Changes to a minibinder against the methyltransferase MraW

The surface covered by the binder centred on a beta strand of the bacterial S-adenosyl-methyltransferase MraW, and took in a neighbouring helix, nearby loops and the start of the target chain. All structures and outcomes here were computed, so every effect on binding is a prediction rather than a measurement.

Target sequence: MFQALRIAVNDEIENLKISLPLAAQLLLPGGRMLVITFHSLEDKVVKDFGRDVRSLMKAVYKKPIIPSNEEVEENNRARSAKMRVFEKI

Starting binder, 94 residues: DDDLRIRTLVIVDLNAEDVVVIVNLLSDGGFAPFALKLDLGSGSATTEDDPDGDLTVRVTATRDDPNVLDITIEVTDDDGDEILLRVLVRIDAQ

Predicted structure:
Amino acid sequence: MFQALRIAVNDEIENLKISLPLAAQLLLPGGRMLVITFHSLEDKVVKDFGRDVRSLMKAVYKKPIIPSNEEVEENNRARSAKMRVFEKI
Amino acid sequence: DDDLRIRTLVIVDLNAEDVVVIVNLLSDGGFAPFALKLDLGSGSATTEDDPDGDLTVRVTATRDDPNVLDITIEVTDDDGDEILLRVLVRIDAQ
Repeated sequence: MFQALRIAVNDEIENLKISLPLAAQLLLPGGRMLVITFHSLEDKVVKDFGRDVRSLMKAVYKKPIIPSNEEVEENNRARSAKMRVFEKI
Repeated sequence: DDDLRIRTLVIVDLNAEDVVVIVNLLSDGGFAPFALKLDLGSGSATTEDDPDGDLTVRVTATRDDPNVLDITIEVTDDDGDEILLRVLVRIDAQ
């Protein structure tokens, strides 16, 4: 039902900075958002976002989660992937 | 010459039945993020969108294990070039 949300942005970092607050607005208390990034620059944006929204959301893990060997074997790009999990307070 | 790539995935677990997946694409044209909602009431769902006729984004999500979310993302352009990404996400580590 929910159609694709489109924001015309020429910069992938700006896409991420816009997407994170939108995802956070969708959450209900106790809901979780999982962010998977494939570059350290994107990971830094996610980390800073989590710090900026500490009053609204908590990081479920202190450190990013690295993909399993199964994920890496199925998709080579997953080797660079990091995942952070936030829970709406 | 890979102009189309997935840069980030944002997976929003709204409740036990609903998941929103936001796919941020890397492109020369600056494609907008896609947000696709999946209703997992029967344990799995597939949805797709073709917002400008040039790309098809298909997302399949399965939650057979309430603590594991299995997401497949397929992006196909008009030329038949495709990206396939499968992510297994364990979402209950407290």

The binder's first strand paired with the target's through backbone hydrogen bonds, from binder L9, I11 and D13 to target I36, L34 and R32. Binder R7 formed salt bridges with target E12 and E42, while the binder's third strand lay near target F2, L5 and I7. Each mutant was made from the running best and compared with it. All changes were in the binder.

When I22->Q was modeled, the complex was about as stable as before. The isoleucine in the second strand had only grazed target S19 and A23, and glutamine similarly grazed N15 and S19. Such marginal contact probably left room for either chemistry. The starting design remained the running best.

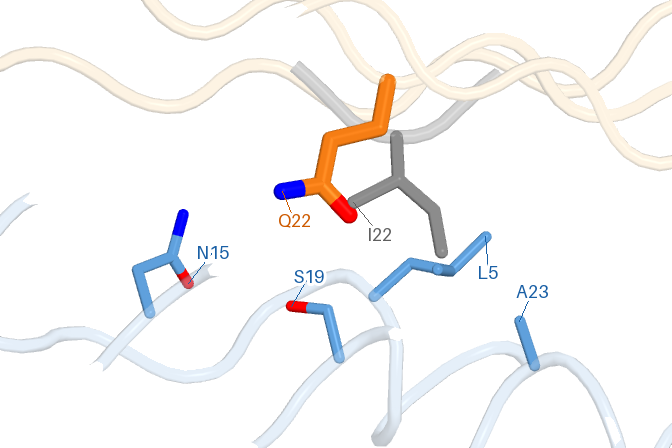
I22->Q near target N15, S19 and A23, with the old side chain gray, the new one orange and target residues blue. Throughout, dashed lines are the polar contacts of just the one model drawn; the text counts only contacts that most of the models share.

The computed effect of F31->E/L36->R on binding was negligible, and the pair was set aside. In the third strand, F31 had hydrogen-bonded to target N15 through its backbone, and glutamate also bonded to N15. L36 had merely brushed target A4, so arginine's lack of steady contact probably cost little.

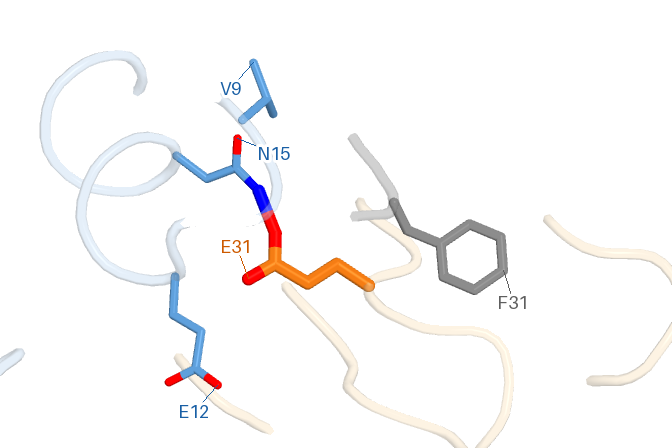
F31->E with target V9, E12 and N15.

In the D49->L/I91->D mutant, predicted recognition of the target was intact but no better, so neither change was kept. Leucine settled against target A4, which aspartate had scarcely reached. Loop residue 91 traded packing on target L34 and a backbone hydrogen bond to R32 for a salt bridge with R32. Gains and losses may have cancelled.

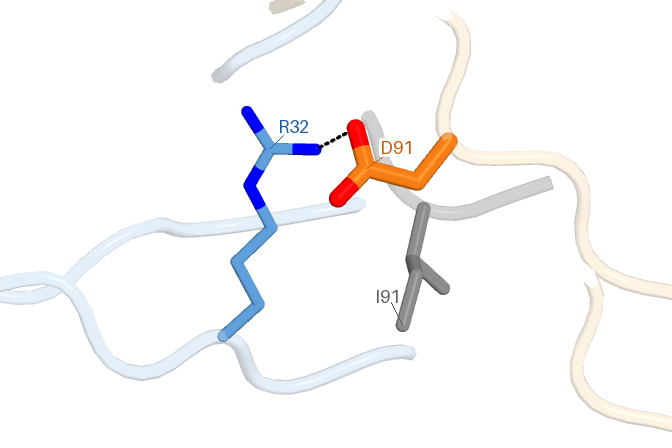
I91->D beside target R32, with the old binder laid onto the new pose.

R5->E was expected to raise affinity greatly, and this mutant became the running best. The first-strand arginine had rested against target R77, putting like charges together. Glutamate kept that packing and added a hydrogen bond to target H39. Relief of repulsion and the new bond were plausible reasons for the gain.

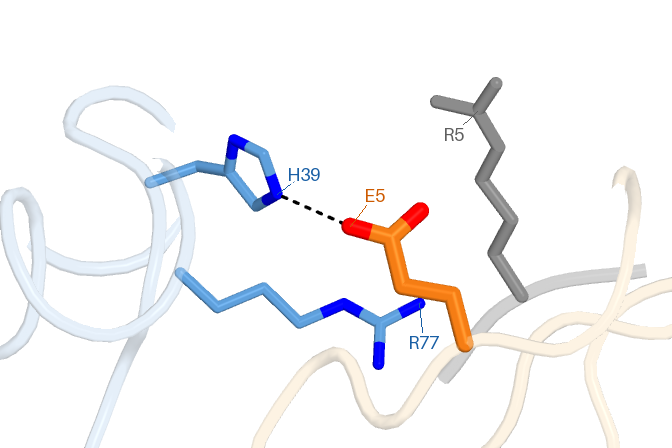
R5->E with target H39 and R77.

Modeling D13->V/P33->M stabilized the complex, and both changes were carried forward. Valine kept the backbone pairing with target R32. Proline had lain against target L5, R6 and N15, whereas methionine packed on I7, I18 and S19 and paired its backbone with I7. Binder A35 and K37 also paired with target L5 and Q3. Proline has no amide hydrogen to donate, so removing it may have let the strands zip together, although its share was not isolated.

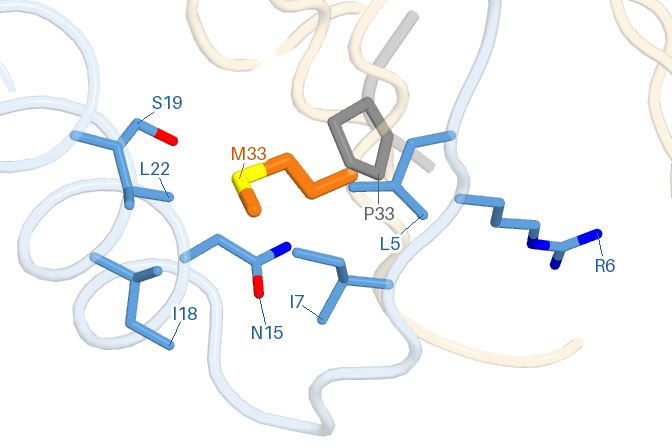
P33->M among target L5, R6, I7, N15, I18 and S19.

For L9->F/L85->D, computed binding decreased, and the pair was dropped. L9 had packed and paired with target I36, but phenylalanine lay against N15, L16 and S19. In the seventh strand, residue 85 went from target F38 to N75. The binder shifted, with its V10 now pairing to target I36 and its R7 losing its salt bridges. Either the added bulk or the new charge could have disturbed the fit.

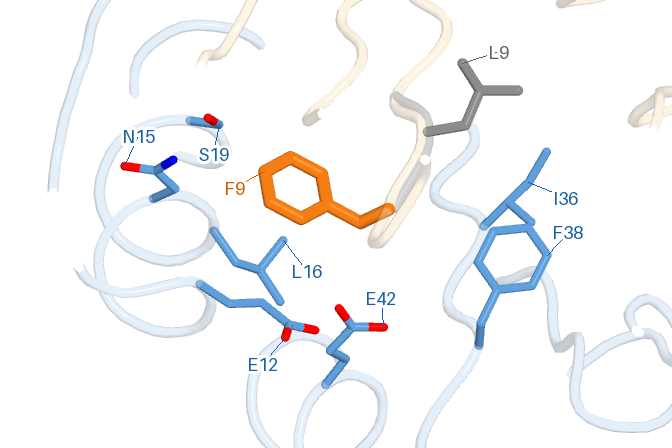
L9->F with target N15, L16, S19 and I36.

With M33->F, predicted recognition was poorer, so methionine stayed. Phenylalanine preserved the backbone pairing with target I7 and the packing on I7 and I18, but lost S19. Binder N24 also stopped packing on target N15. A flexible side chain apparently suited this site better than a rigid ring.

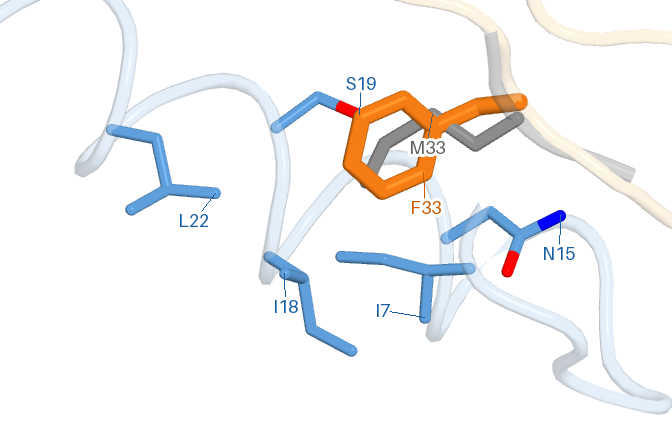
M33->F with target I7, N15, I18 and S19.

V13->D/N24->A was expected to lower affinity and was not kept. The restored aspartate paired with the backbone of target R32, just as valine had. In the second strand, alanine gave up asparagine's hydrogen bond to target S19 and its packing on N15. That was the more visible loss, but the return to aspartate could also have mattered.

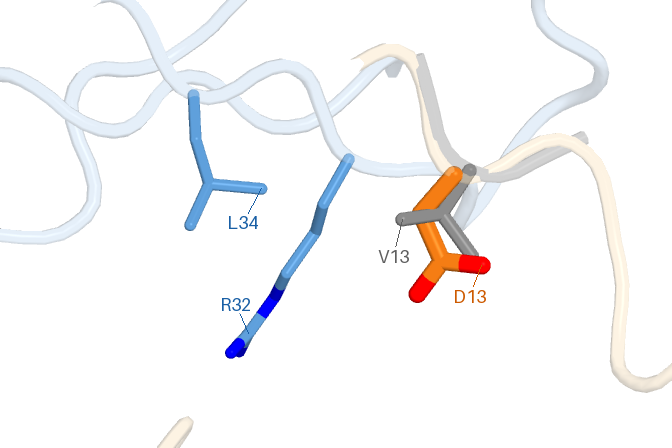
V13->D with target R32 and L34.

When R7->N/A32->V was modeled, the complex was essentially unaffected, and the running best stood. Asparagine still touched target E12 but lacked arginine's salt bridges to E12 and E42 and its packing on H39. Valine packed on target R6, and binder F31 gained backbone pairing with target V9. Either the salt bridges were worth little or the new contacts made up for them.

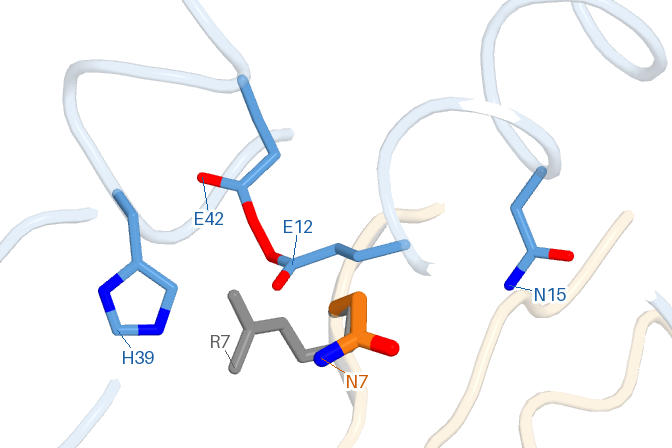
R7->N with target E12, H39 and E42.

The predicted effect of A35->P/R90->Y was weaker binding, so both were discarded. Residue 90 had no steady target contact in either form. Proline could not donate alanine's backbone hydrogen bond to target L5, and the pairing of binder K37 with target Q3 vanished too. Fraying of this strand pair was the likelier cause.

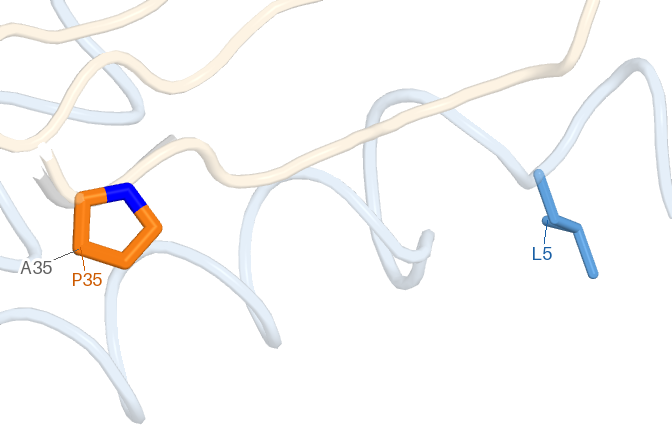
A35->P beside target L5.

In the E5->D/V12->I mutant, computed recognition was far poorer, and the running best was retained. Isoleucine covered the same target A23, L26 and L27 as valine, though binder I11 lost its packing on target L34. Aspartate formed a salt bridge with target R77 but no hydrogen bond to H39. Its shorter reach may have mattered, as may the extra bulk at position 12.

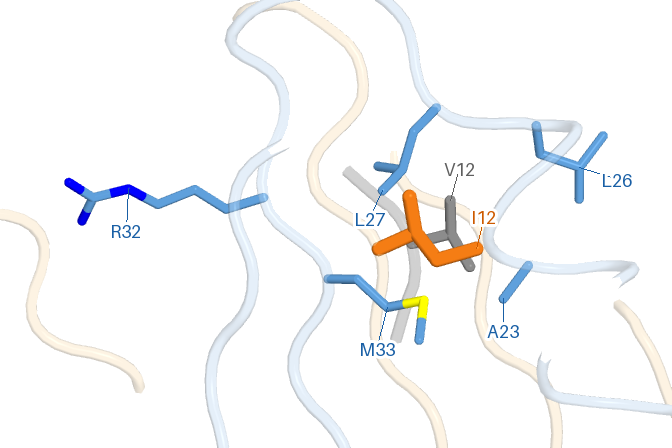
V12->I with target A23, L26 and L27.

E5->Q/N24->Q was expected to lower affinity sharply and was not adopted. Glutamine at 5 packed on target R77 but lacked both the negative charge and the bond to H39. Glutamine at 24 exchanged the bond to target S19 for bonds to N15 and the E12 backbone. The two changes could not be separated, but arginine, aspartate and glutamine at 5 had all missed H39, which suggested that this bond was valuable.

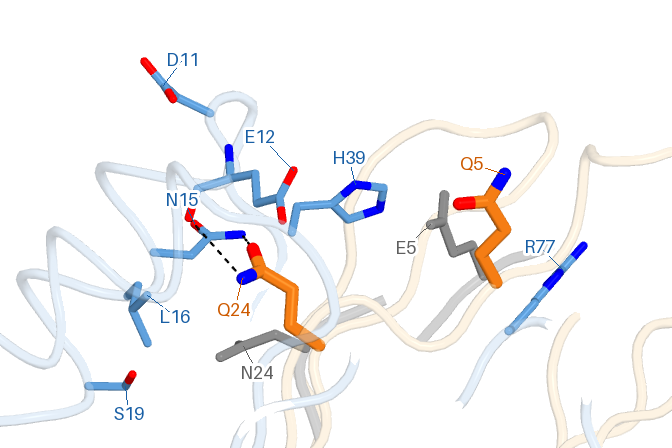
N24->Q and E5->Q with target E12, N15, S19, H39 and R77.

When F31->W/D92->P was modeled, the complex was stabilized, giving a new running best. Phenylalanine had covered target N10, D11 and E12, and tryptophan extended that coverage to V9. Loop residue 92 went from no steady contact to lightly touching target R32 and Y61. The broader ring may have helped, and proline may have stiffened the binder's tail, but neither was tested alone.

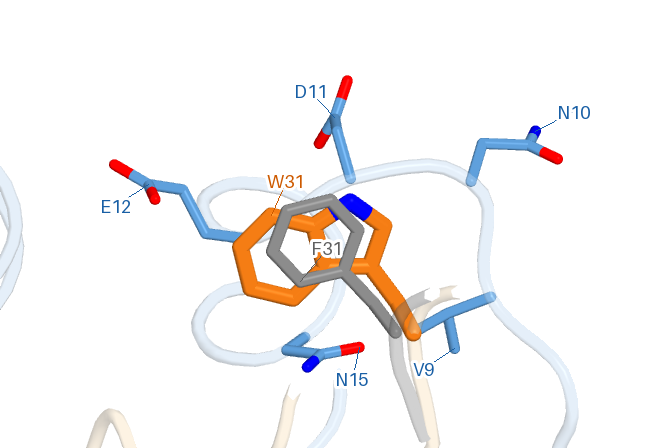
F31->W with target V9, N10, D11 and E12.

Computed binding fell with D49->N/L55->V, and the pair was left behind. Aspartate in the fourth strand had packed on target A4, whereas asparagine only skimmed R6. Valine lost leucine's faint contact with target R6. Farther away, binder E5 and I6 lost the bonds they had by then formed with target R79, so the cost may have been partly indirect.

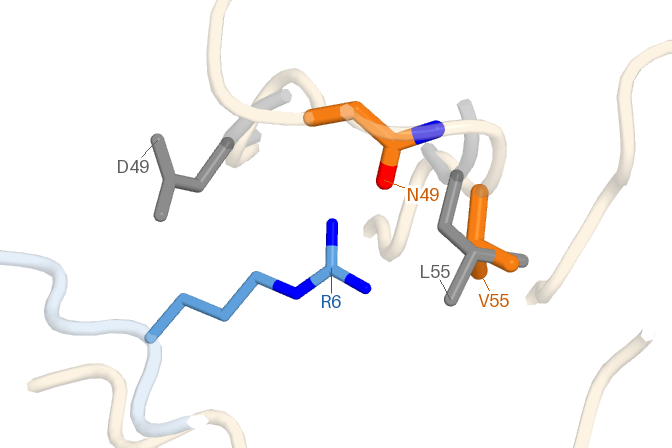
D49->N and L55->V near target R6, with the old binder laid onto the new pose.

In the D50->T/E74->D mutant, predicted recognition was unchanged, and the running best stayed. Neither binder position, one in a loop and one in the sixth strand, made steady target contact before or after, which probably explained the indifference.

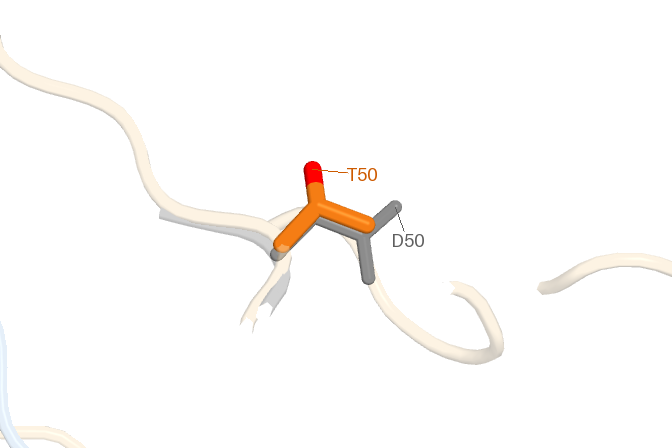
D50->T, with no target residue close enough to be drawn.

A32->L/A35->V was expected to reduce affinity greatly and was dropped. Leucine at 32 only brushed target A8, while valine at 35 lost alanine's packing on target F2 and pairing with L5. The binder shifted, and its E5 lost the bonds to target H39 and R79. Larger side chains may have crowded the third strand. Both proline and valine at 35 had now lost the L5 pairing, though each came with another change.

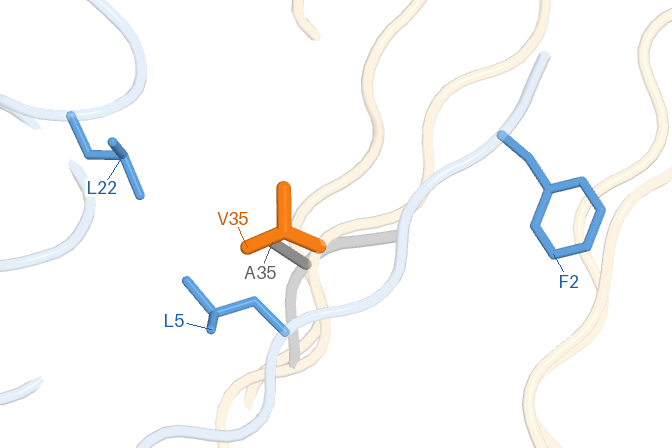
A35->V with target F2, L5 and L22.

When I83->A was modeled, the complex was destabilized, so isoleucine was retained. From the seventh strand it had packed against target E74, while alanine made no steady contact. Glutamate has a nonpolar stem beneath its charged tip, and covering that stem probably contributed.

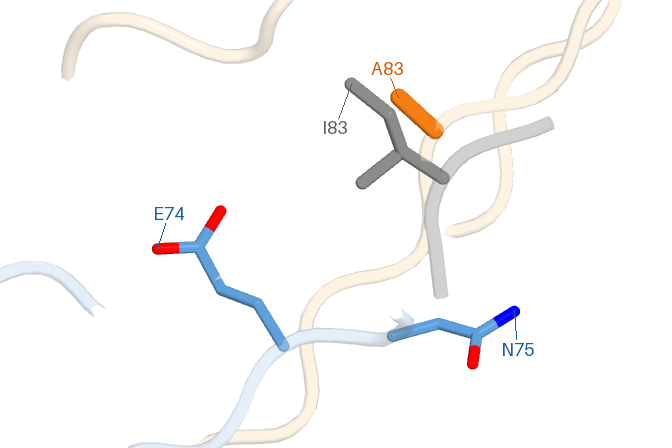
I83->A with target E74 and N75.

The predicted effect of V10->I on binding was close to none, and valine stayed. Isoleucine kept the packing on target V35 and also reached S19 and L20. The site evidently had room for another methylene, but the added contact brought no clear benefit.

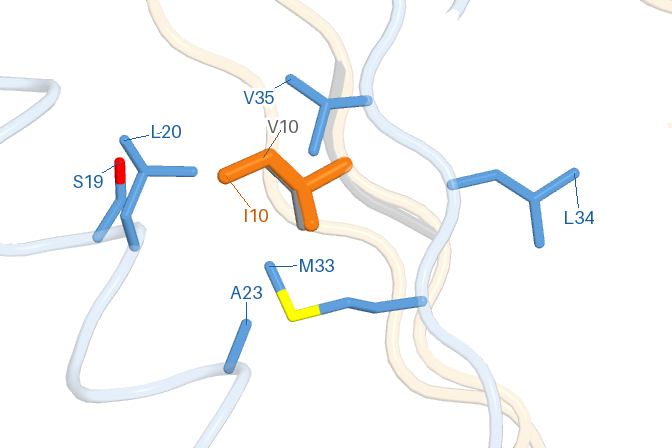
V10->I with target S19, L20 and V35.

In the N24->K/D49->W mutant, computed recognition was much poorer, and neither change was kept. Lysine hydrogen-bonded to target N15 and S19, and tryptophan still packed on target A4, so local contacts did not explain the drop. Elsewhere, binder E5 and I6 lost their bonds to target R79, and binder R7 its salt bridge to target E12. The larger residues may have disturbed the wider fit.

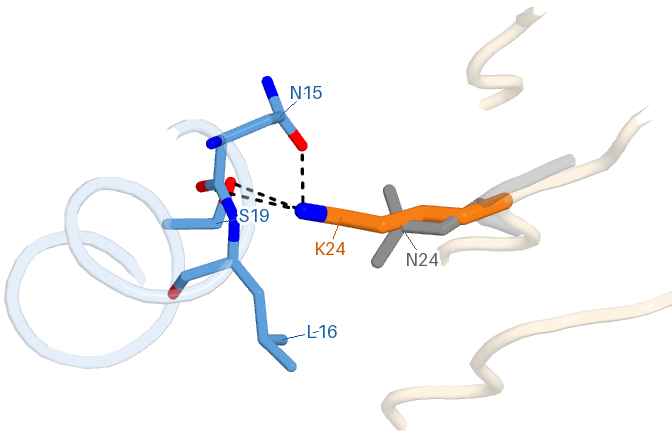
N24->K with target N15, L16 and S19.

The best design overall carried R5->E/D13->V/F31->W/P33->M/D92->P. It was predicted to bind far better than the start, with a confidently modeled interface.

Final binder: DDDLEIRTLVIVVLNAEDVVVIVNLLSDGGWAMFALKLDLGSGSATTEDDPDGDLTVRVTATRDDPNVLDITIEVTDDDGDEILLRVLVRIPAQ

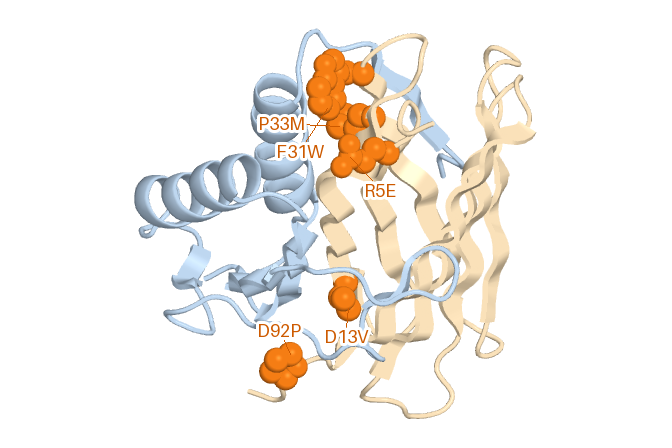
The final complex, with the target pale blue, the binder pale orange and side chains that differ from the start as orange spheres.

For this target, the predictions favored a binder that paired backbones along several strands. Binder residues 9, 11 and 13 paired with target I36, L34 and R32, residues 33, 35 and 37 with I7, L5 and Q3, and residues 84, 86 and 88 with N75, E73 and E71. Modest hydrophobic side chains in the first strand covered target A23, L26, L27 and the strand from L34 to I36.

The clearest side-chain preferences were glutamate at binder position 5, reaching target H39 near the positive R77 and R79, methionine over phenylalanine at 33, and isoleucine over alanine at 83. Evidence from paired changes more tentatively favored tryptophan at 31, a small alanine at 35 and asparagine at 24.

The predictions argued against arginine at binder position 5 and, less directly, against proline within the pairing stretch of the third strand or added bulk at 9 and 35. Both mutants that shifted the binder fared worse, and extra contacts alone did not ensure better predicted binding.